# Substitutions in a nanobody designed against a prevent-host-death antitoxin

The target was a prevent-host-death family antitoxin, or possibly one domain of it, from a type II toxin-antitoxin system of Betaproteobacteria. Its site combined a helical stretch, the loop following it and nearby strands. All structures and binding effects described here were computed, and none was measured.

Target sequence: MRKAQQTRSLVAAWFDFLPPSEMPVAQTIHKTIRATVTELTETIRQGNLLLSMNGEPLLAIAPVRDQVNLLIFNGAEVEARLGPLEGVGRRQRQVAFPSASPVDIARVELVARTSAEVARKQHTHIDHH

Starting nanobody: QVQLVETGGGLVQAGGSLRLSCAASGNTPSIDIVGWFRQAPGKQRELVAAILSPDNIDYADSVKGRFTISRDNTKGSVYLQMNSLKPEDTAVYYCAALRILNDEITRLYWGRGTQVTVSS

Structure prediction before any mutation:
């Protein structure tokens, strides 16, 4: 018996491929970000759930062995407001959420809100017209 | 019109090894995420291993250190090497693939499954 093409929502399909130890952590982070910043669009890029504002990458939920990382593409600017964050790149920073620990929801909220506020200041890019 | 076909299942004694293969039937679409799932009698289907990206490979805790997922992008094949098999690994094993067509549409493909039976 042949299996036909199957259409699913992007987020639901992506979560199906996460191990049970990581999926609840990623779900909680995702739910928190969506409740905090309402104008985000979502896609899958390089195995991560990418959250963009006005077509620009803002945050990503990145499952990694035994933890889930919240990637912050404007992280240097967020770090300037919130204090030190993890990361070695010029702009990108991250917060790690071990799969064995409860998610610090307040930290997810603060990072997401701050990242979005920084991004809104730059929303006058030429490509929007 | 894409169908995944698993091969390499069978009967093996505890401590043994098997290698499962998964190949696409029909046209050869671009596949973004691949994984192996299993379902034992009376249990729900569970993820065993996934390649989320070339640099992001993940495993269920129950199989870490014993199973290895790999992918040959040239052939479009996906493999599961299963070592140190235990009776509790007995299940039907399914290959699954996720193709992202654009930012809003995905396609999820399932294989027909291959039986793995590990005798004590």
């Amino acid at each position: 018996m042949r299996k036909a093409q199957q259409t699913r929502s992007l987020v639901a399909a992506w979560f199906d491929f996460l191990p049970p130890s990581e999926m609840p952590v990623a779900q909680t982070i995702h739910k928190t970000i969506r409740a905090t910043v309402t104008e985000l669009t979502e896609t899958i890029r390089q195995g991560n759930l990418l959250l963009s504002m006005n077509g620009e990458p803002l945050l990503a939920i990145a499952p990694v062995r035994d933890q889930v990382n919240l990637l912050i593409f404007n992280g240097a600017e967020v770090e300037a407001r919130l204090g030190p964050l993890e990361g070695v790149g010029r702009r990108q920073r991250q917060v790690a959420f071990p799969s064995a620990s409860p998610v610090d929801i307040a930290r997810v909220e603060l990072v997401a809100r701050t990242s979005a506020e920084v991004a809104r200041k730059q929303h006058t890019h030429i490509d929007h017209h | 019109q894409v169908q995944l076909v698993e091969t390499g299942g069978g009967l093996v004694q505890a401590g043994g090894s098997l290698r499962l293969s998964c190949a696409a039937s029909g046209n050869t679409p671009s596949i973004d995420i691949v994984g192996w799932f299993r379902q034992a009698p009376g249990k729900q289907r569970e993820l065993v291993a996934a390649i989320l990206s070339p640099d992001n490979i993940d495993y269920a805790d129950s199989v870490k250190g014993r199973f290895t997922i790999s992918r040959d992008n040239t052939k479009g094949s996906v493999y599961l090497q299963m070592n140190s098999l235990k009776p509790e690994d007995t299940a039907v094993y399914y290959c699954a693939a996720l193709r992202i067509l654009n930012d809003e549409i995905t396609r999820l493909y399932w294989g027909r499954g291959t039986q793995v039976t590990v005798s004590s």

Numbering runs sequentially along each chain rather than by an antibody scheme. Each candidate was built on the best design so far, the incumbent, and compared with it. All substitutions were in the nanobody.

## CDR3 contacts

The first candidate, L108F, replaced a leucine that packed against target Arg8 and Phe17. It was expected to reduce affinity sharply. No reliable binding pose emerged, perhaps because a rigid ring could not fit where the leucine had.

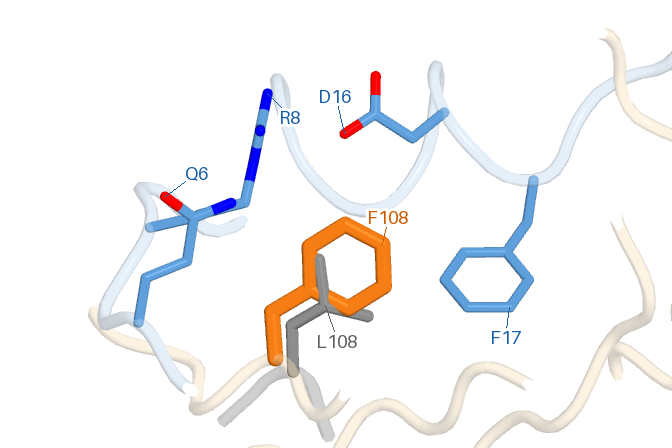
L108F near target Arg8, Asp16 and Phe17, with the old side chain gray, the new one orange and target residues blue. Dashes in these pictures mark polar contacts in a single prediction; the text counts only contacts that most of the models share.

I100F changed an isoleucine resting on target Ile44. A large loss of affinity was again expected. The complex could not be modelled with confidence, suggesting that this contact suited a compact aliphatic side chain better than an aromatic one.

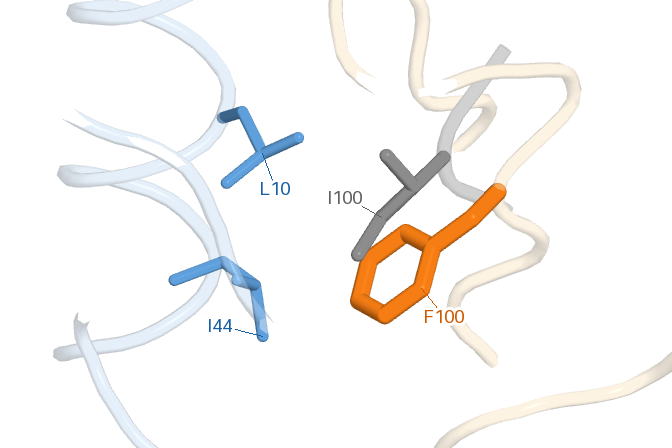
I100F with target Leu10 and Ile44.

## CDR2 and its surroundings

S53F replaced a serine that only grazed target Gln46 and Gly47. This substitution was expected to enhance affinity, and the candidate became the incumbent. Phe53 packed against Gln46, probably burying surface that serine was too short to cover.

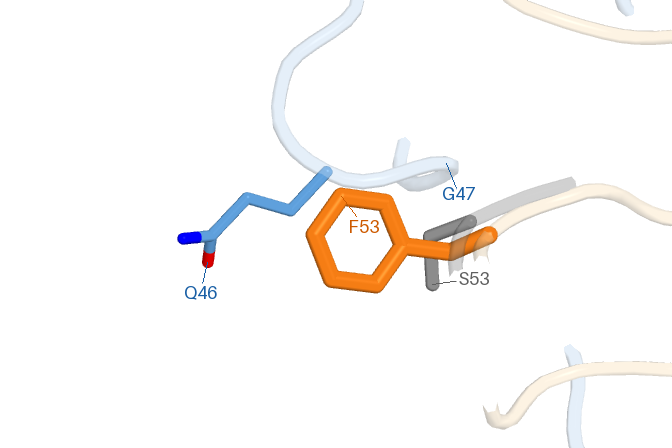
S53F with target Gln46 and Gly47.

Y59R altered a tyrosine in marginal contact with target Pro19. Affinity was expected to stay about the same, so the incumbent was retained. Arg59 lay near the like-charged target Arg65. In CDR3, meanwhile, Asp103 gained a backbone hydrogen bond to target Ile44, and Ile105 gained packing against target Leu10 and Ile44. Repulsion and added contact may have cancelled.

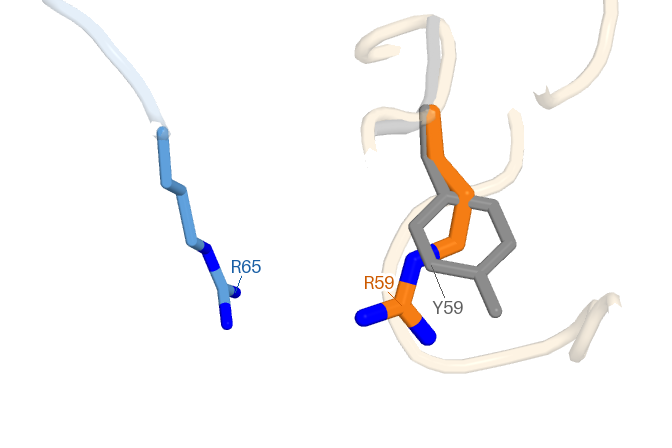
Y59R with target Arg65.

D58M removed an aspartate that lay against target Pro19 and close to the likewise negative target Glu22. The candidate was expected to enhance affinity and became the incumbent, with Phe53 carried along. Met58 packed against target Pro19, Pro63 and Val64. A flexible nonpolar chain plausibly suited this hydrophobic patch while also relieving the charge repulsion.

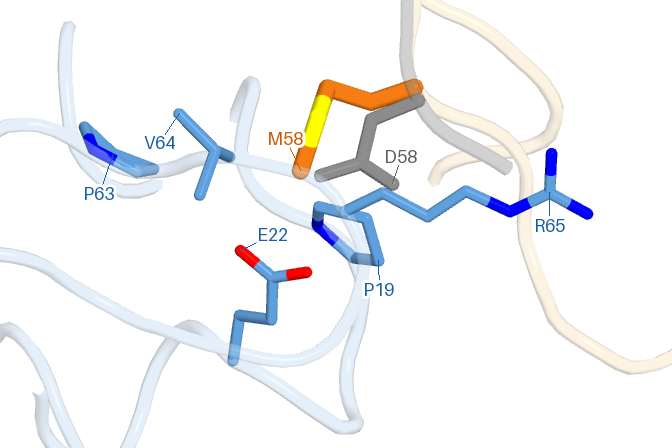
D58M with target Pro19, Glu22, Pro63, Val64 and Arg65.

A50M lengthened an alanine that packed against target Phe17. It was expected to reduce affinity severely. No dependable pose was found, possibly because the methionine took up space that the target's ring needed.

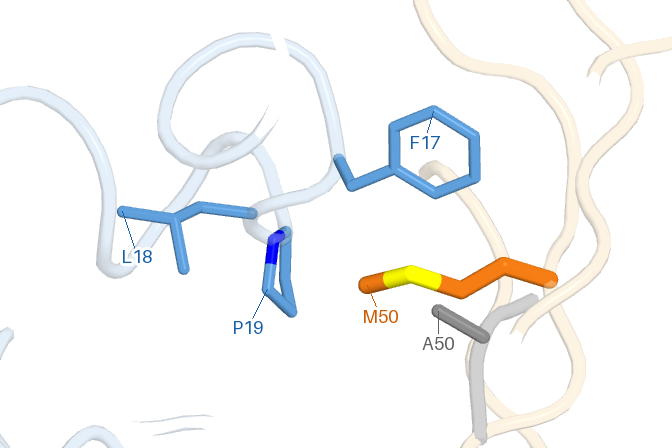
A50M with target Phe17, Leu18 and Pro19.

F53Y added a hydroxyl to the ring lying on target Gln46. Little change in affinity was expected, and Phe53 stayed. Tyrosine made the same contact, so the hydroxyl apparently contributed little.

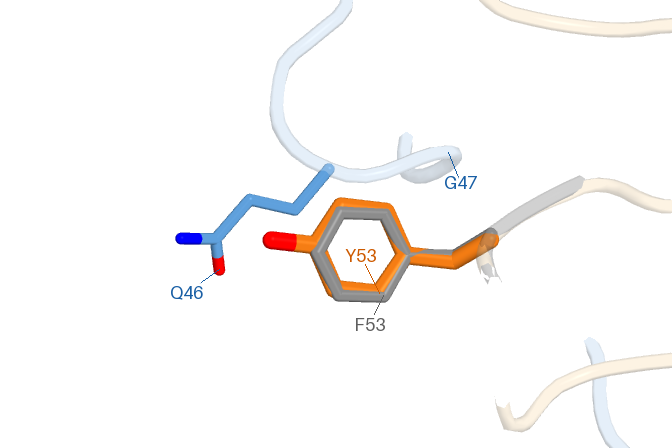
F53Y with target Gln46 and Gly47.

In neighboring CDR1, V34W enlarged a valine that scarcely reached target Phe17. Expected affinity was essentially unchanged, and the substitution was not adopted. Tryptophan also only brushed Phe17, while nanobody Leu52 lost contact with target Pro63. The side chain at position 34 may have pointed away from the interface.

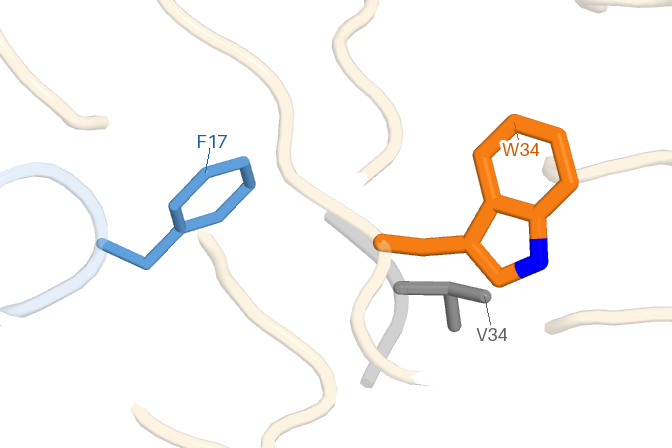
V34W with target Phe17.

L52V shortened the CDR2 leucine that packed against target Leu18 and Pro63. A marked reduction in affinity was expected. The model gave no trustworthy pose; valine, shorter and branched nearer the backbone, may have been unable to reach this nonpolar surface.

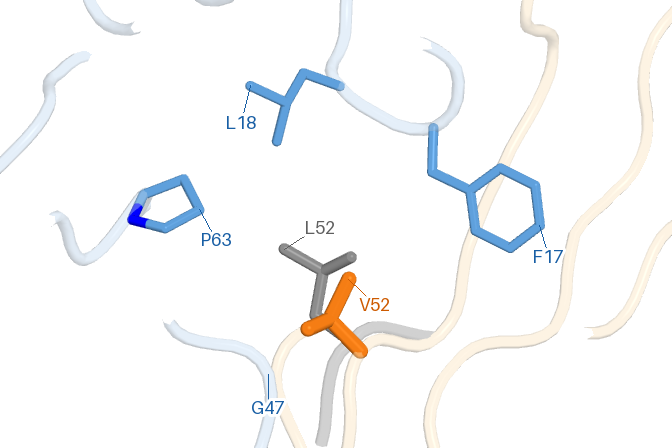
L52V with target Phe17, Leu18, Gly47 and Pro63.

A50R placed a long, charged residue where alanine met target Phe17. It was expected to reduce affinity. Arg50 made only glancing contact with target Phe17 and Leu18. Although nanobody Glu46 gained packing against target Pro20, Leu52 lost its contacts with target Leu18 and Pro63, and Phe53 left target Gln46. As with methionine, excess bulk was a likely cause, here appearing to displace CDR2.

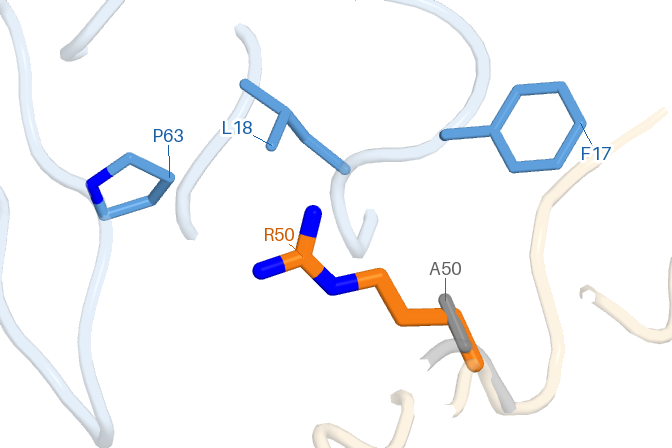
A50R with target Phe17, Leu18 and Pro63.

The next candidate combined A50R with L52K, replacing both the alanine on target Phe17 and the leucine on target Leu18 and Pro63. Together they were expected to reduce affinity greatly. No convincing pose remained. Because the pair fared worse than A50R alone, lysine probably added to the damage by exchanging nonpolar packing for another charge.

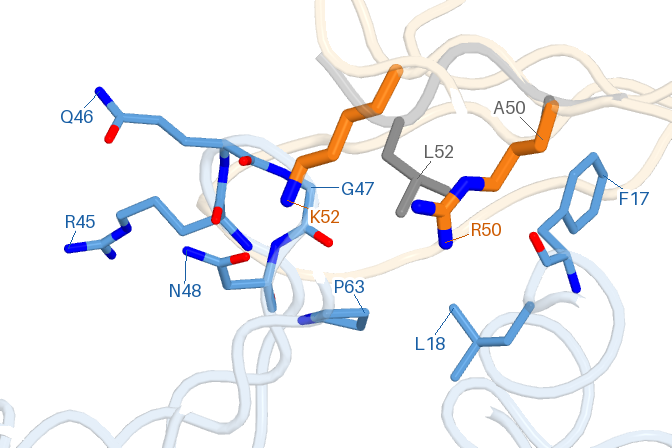
A50R and L52K laid onto the incumbent's pose, with target Phe17, Leu18, Arg45, Gln46, Gly47 and Pro63.

## The CDR3 base and the CDR1–CDR2 face

A97P changed an alanine at the base of CDR3 that lightly touched target Phe17. The expected result was a steep fall in affinity. The candidate could not be placed reliably on the target. Proline lacks an amide hydrogen and restricts the backbone, so it may have distorted the strand supporting the loop.

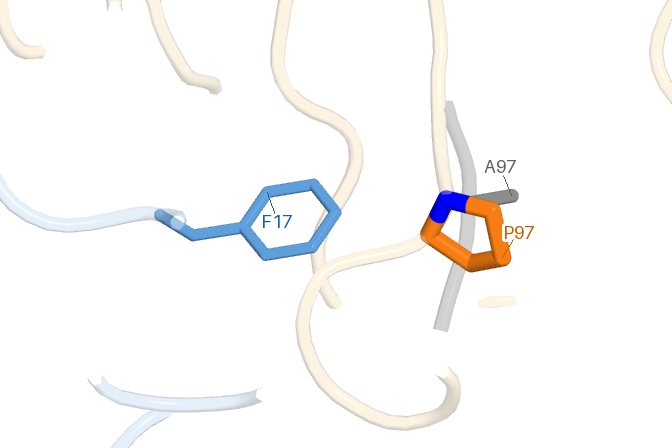
A97P laid onto the incumbent's pose, with target Phe17.

G35E introduced an acidic side chain at a CDR1 glycine that just reached target Phe17. This was expected to reduce affinity drastically. The pose was uncertain, consistent with a carboxylate crowding a nonpolar pocket.

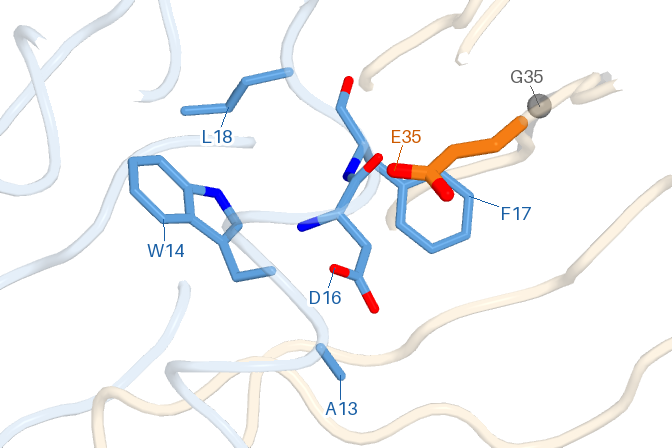
G35E laid onto the incumbent's pose, with target Ala13, Trp14, Asp16, Phe17 and Leu18.

G35D put a shorter acid at the same glycine beside target Phe17. Affinity was likewise expected to drop heavily. Again no reliable pose appeared. Both acids added bulk as well as charge, so either could have been responsible.

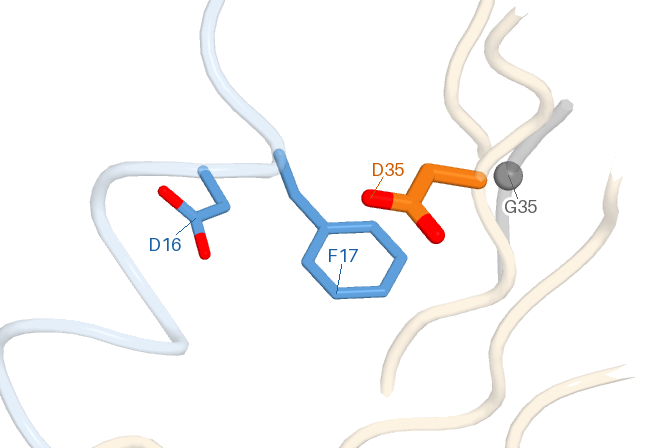
G35D laid onto the incumbent's pose, with target Asp16 and Phe17.

D32A and F53S were introduced together, removing a CDR1 aspartate with no stable target contact and the ring that packed against target Gln46. The pair was expected to enhance affinity, and this candidate, which kept Met58, became the incumbent. Ala32 also lacked a stable contact, and the restored Ser53 only skimmed target Gln46 and Gly47. Nanobody Ile105 gained packing against target Trp14, while Leu52 lost target Pro63. These contacts did not clearly explain the improvement, and neither substitution could be credited alone.

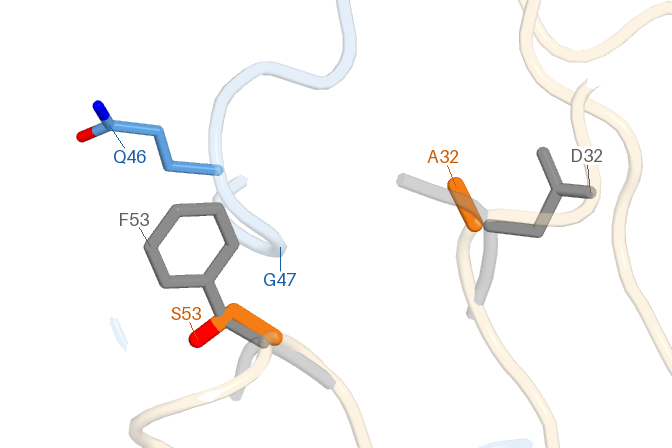
D32A and F53S in a close-up showing target Gln46 and Gly47.

A96D replaced a CDR3 alanine that packed against target Phe17. A reduction in affinity was expected, and the incumbent stood. Asp96 still lay against Phe17, nanobody Leu52 now reached that ring too, and nanobody Arg107 formed a salt bridge with target Asp16. However, nanobody Asp103 lost its packing against target Thr43 and Arg45 and its backbone hydrogen bond to target Ile44. A charge beside the ring may have been costly to bury and shifted CDR3 off the strand.

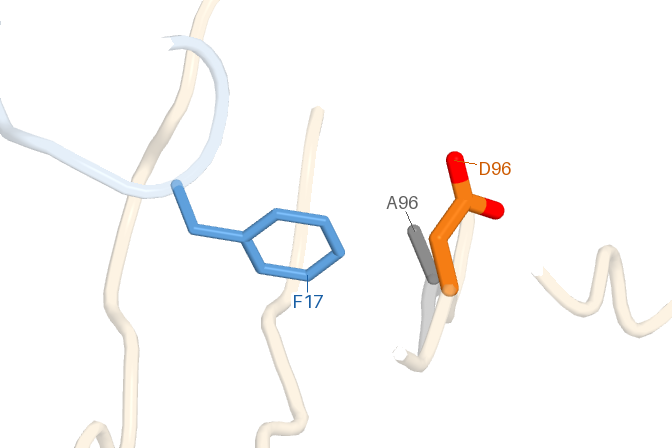
A96D with target Phe17.

## The interface as a whole

The best design was the candidate made with D32A and F53S. Since position 53 had returned to serine, it differed from the start only by D32A and D58M. Its interface was modelled with confidence, and its affinity was expected to be much higher than that of the starting nanobody.

Final nanobody: QVQLVETGGGLVQAGGSLRLSCAASGNTPSIAIVGWFRQAPGKQRELVAAILSPDNIMYADSVKGRFTISRDNTKGSVYLQMNSLKPEDTAVYYCAALRILNDEITRLYWGRGTQVTVSS

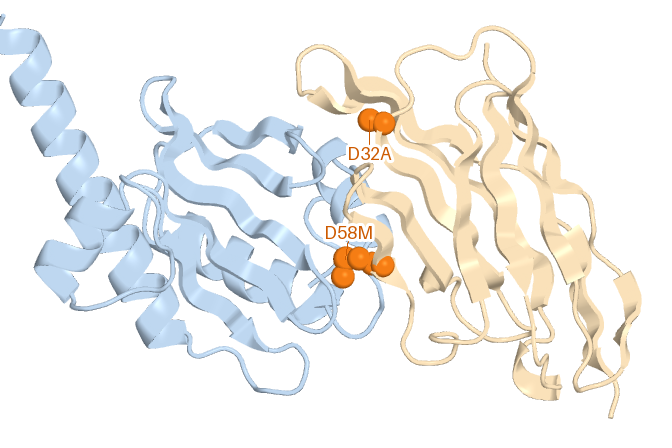
The final complex, with the target pale blue, the nanobody pale orange and side chains that differ from the start as orange spheres.

The predictions favored a close-fitting nonpolar pocket around target Phe17, formed by nanobody Ile33, Phe37, Leu47, Ala96, Leu98 and Leu108. Small residues were preferred at nanobody positions 35, 50 and 96, and leucine at position 52, against target Leu18. Position 58 favored methionine over aspartate for covering target Pro19, Pro63 and Val64 beside Glu22. A ring at position 53 helped in one background but was absent from the best design.

In CDR3, the models favored aliphatic packing, with Ile100 on target Ile44 and Ile105 on target Leu10, Trp14 and Ile44. Polar contacts, not themselves tested by substitution, completed the interface. Nanobody Asp103 bonded to the backbone of target Ile44 and formed a salt bridge with target Arg45, Asn56 bonded to the backbone of target Pro63, and Lys64 paired with target Asp66.

The predictions argued against added bulk or charge in the Phe17 pocket, phenylalanine at nanobody positions 100 and 108, a shorter or charged residue at position 52, and proline at position 97.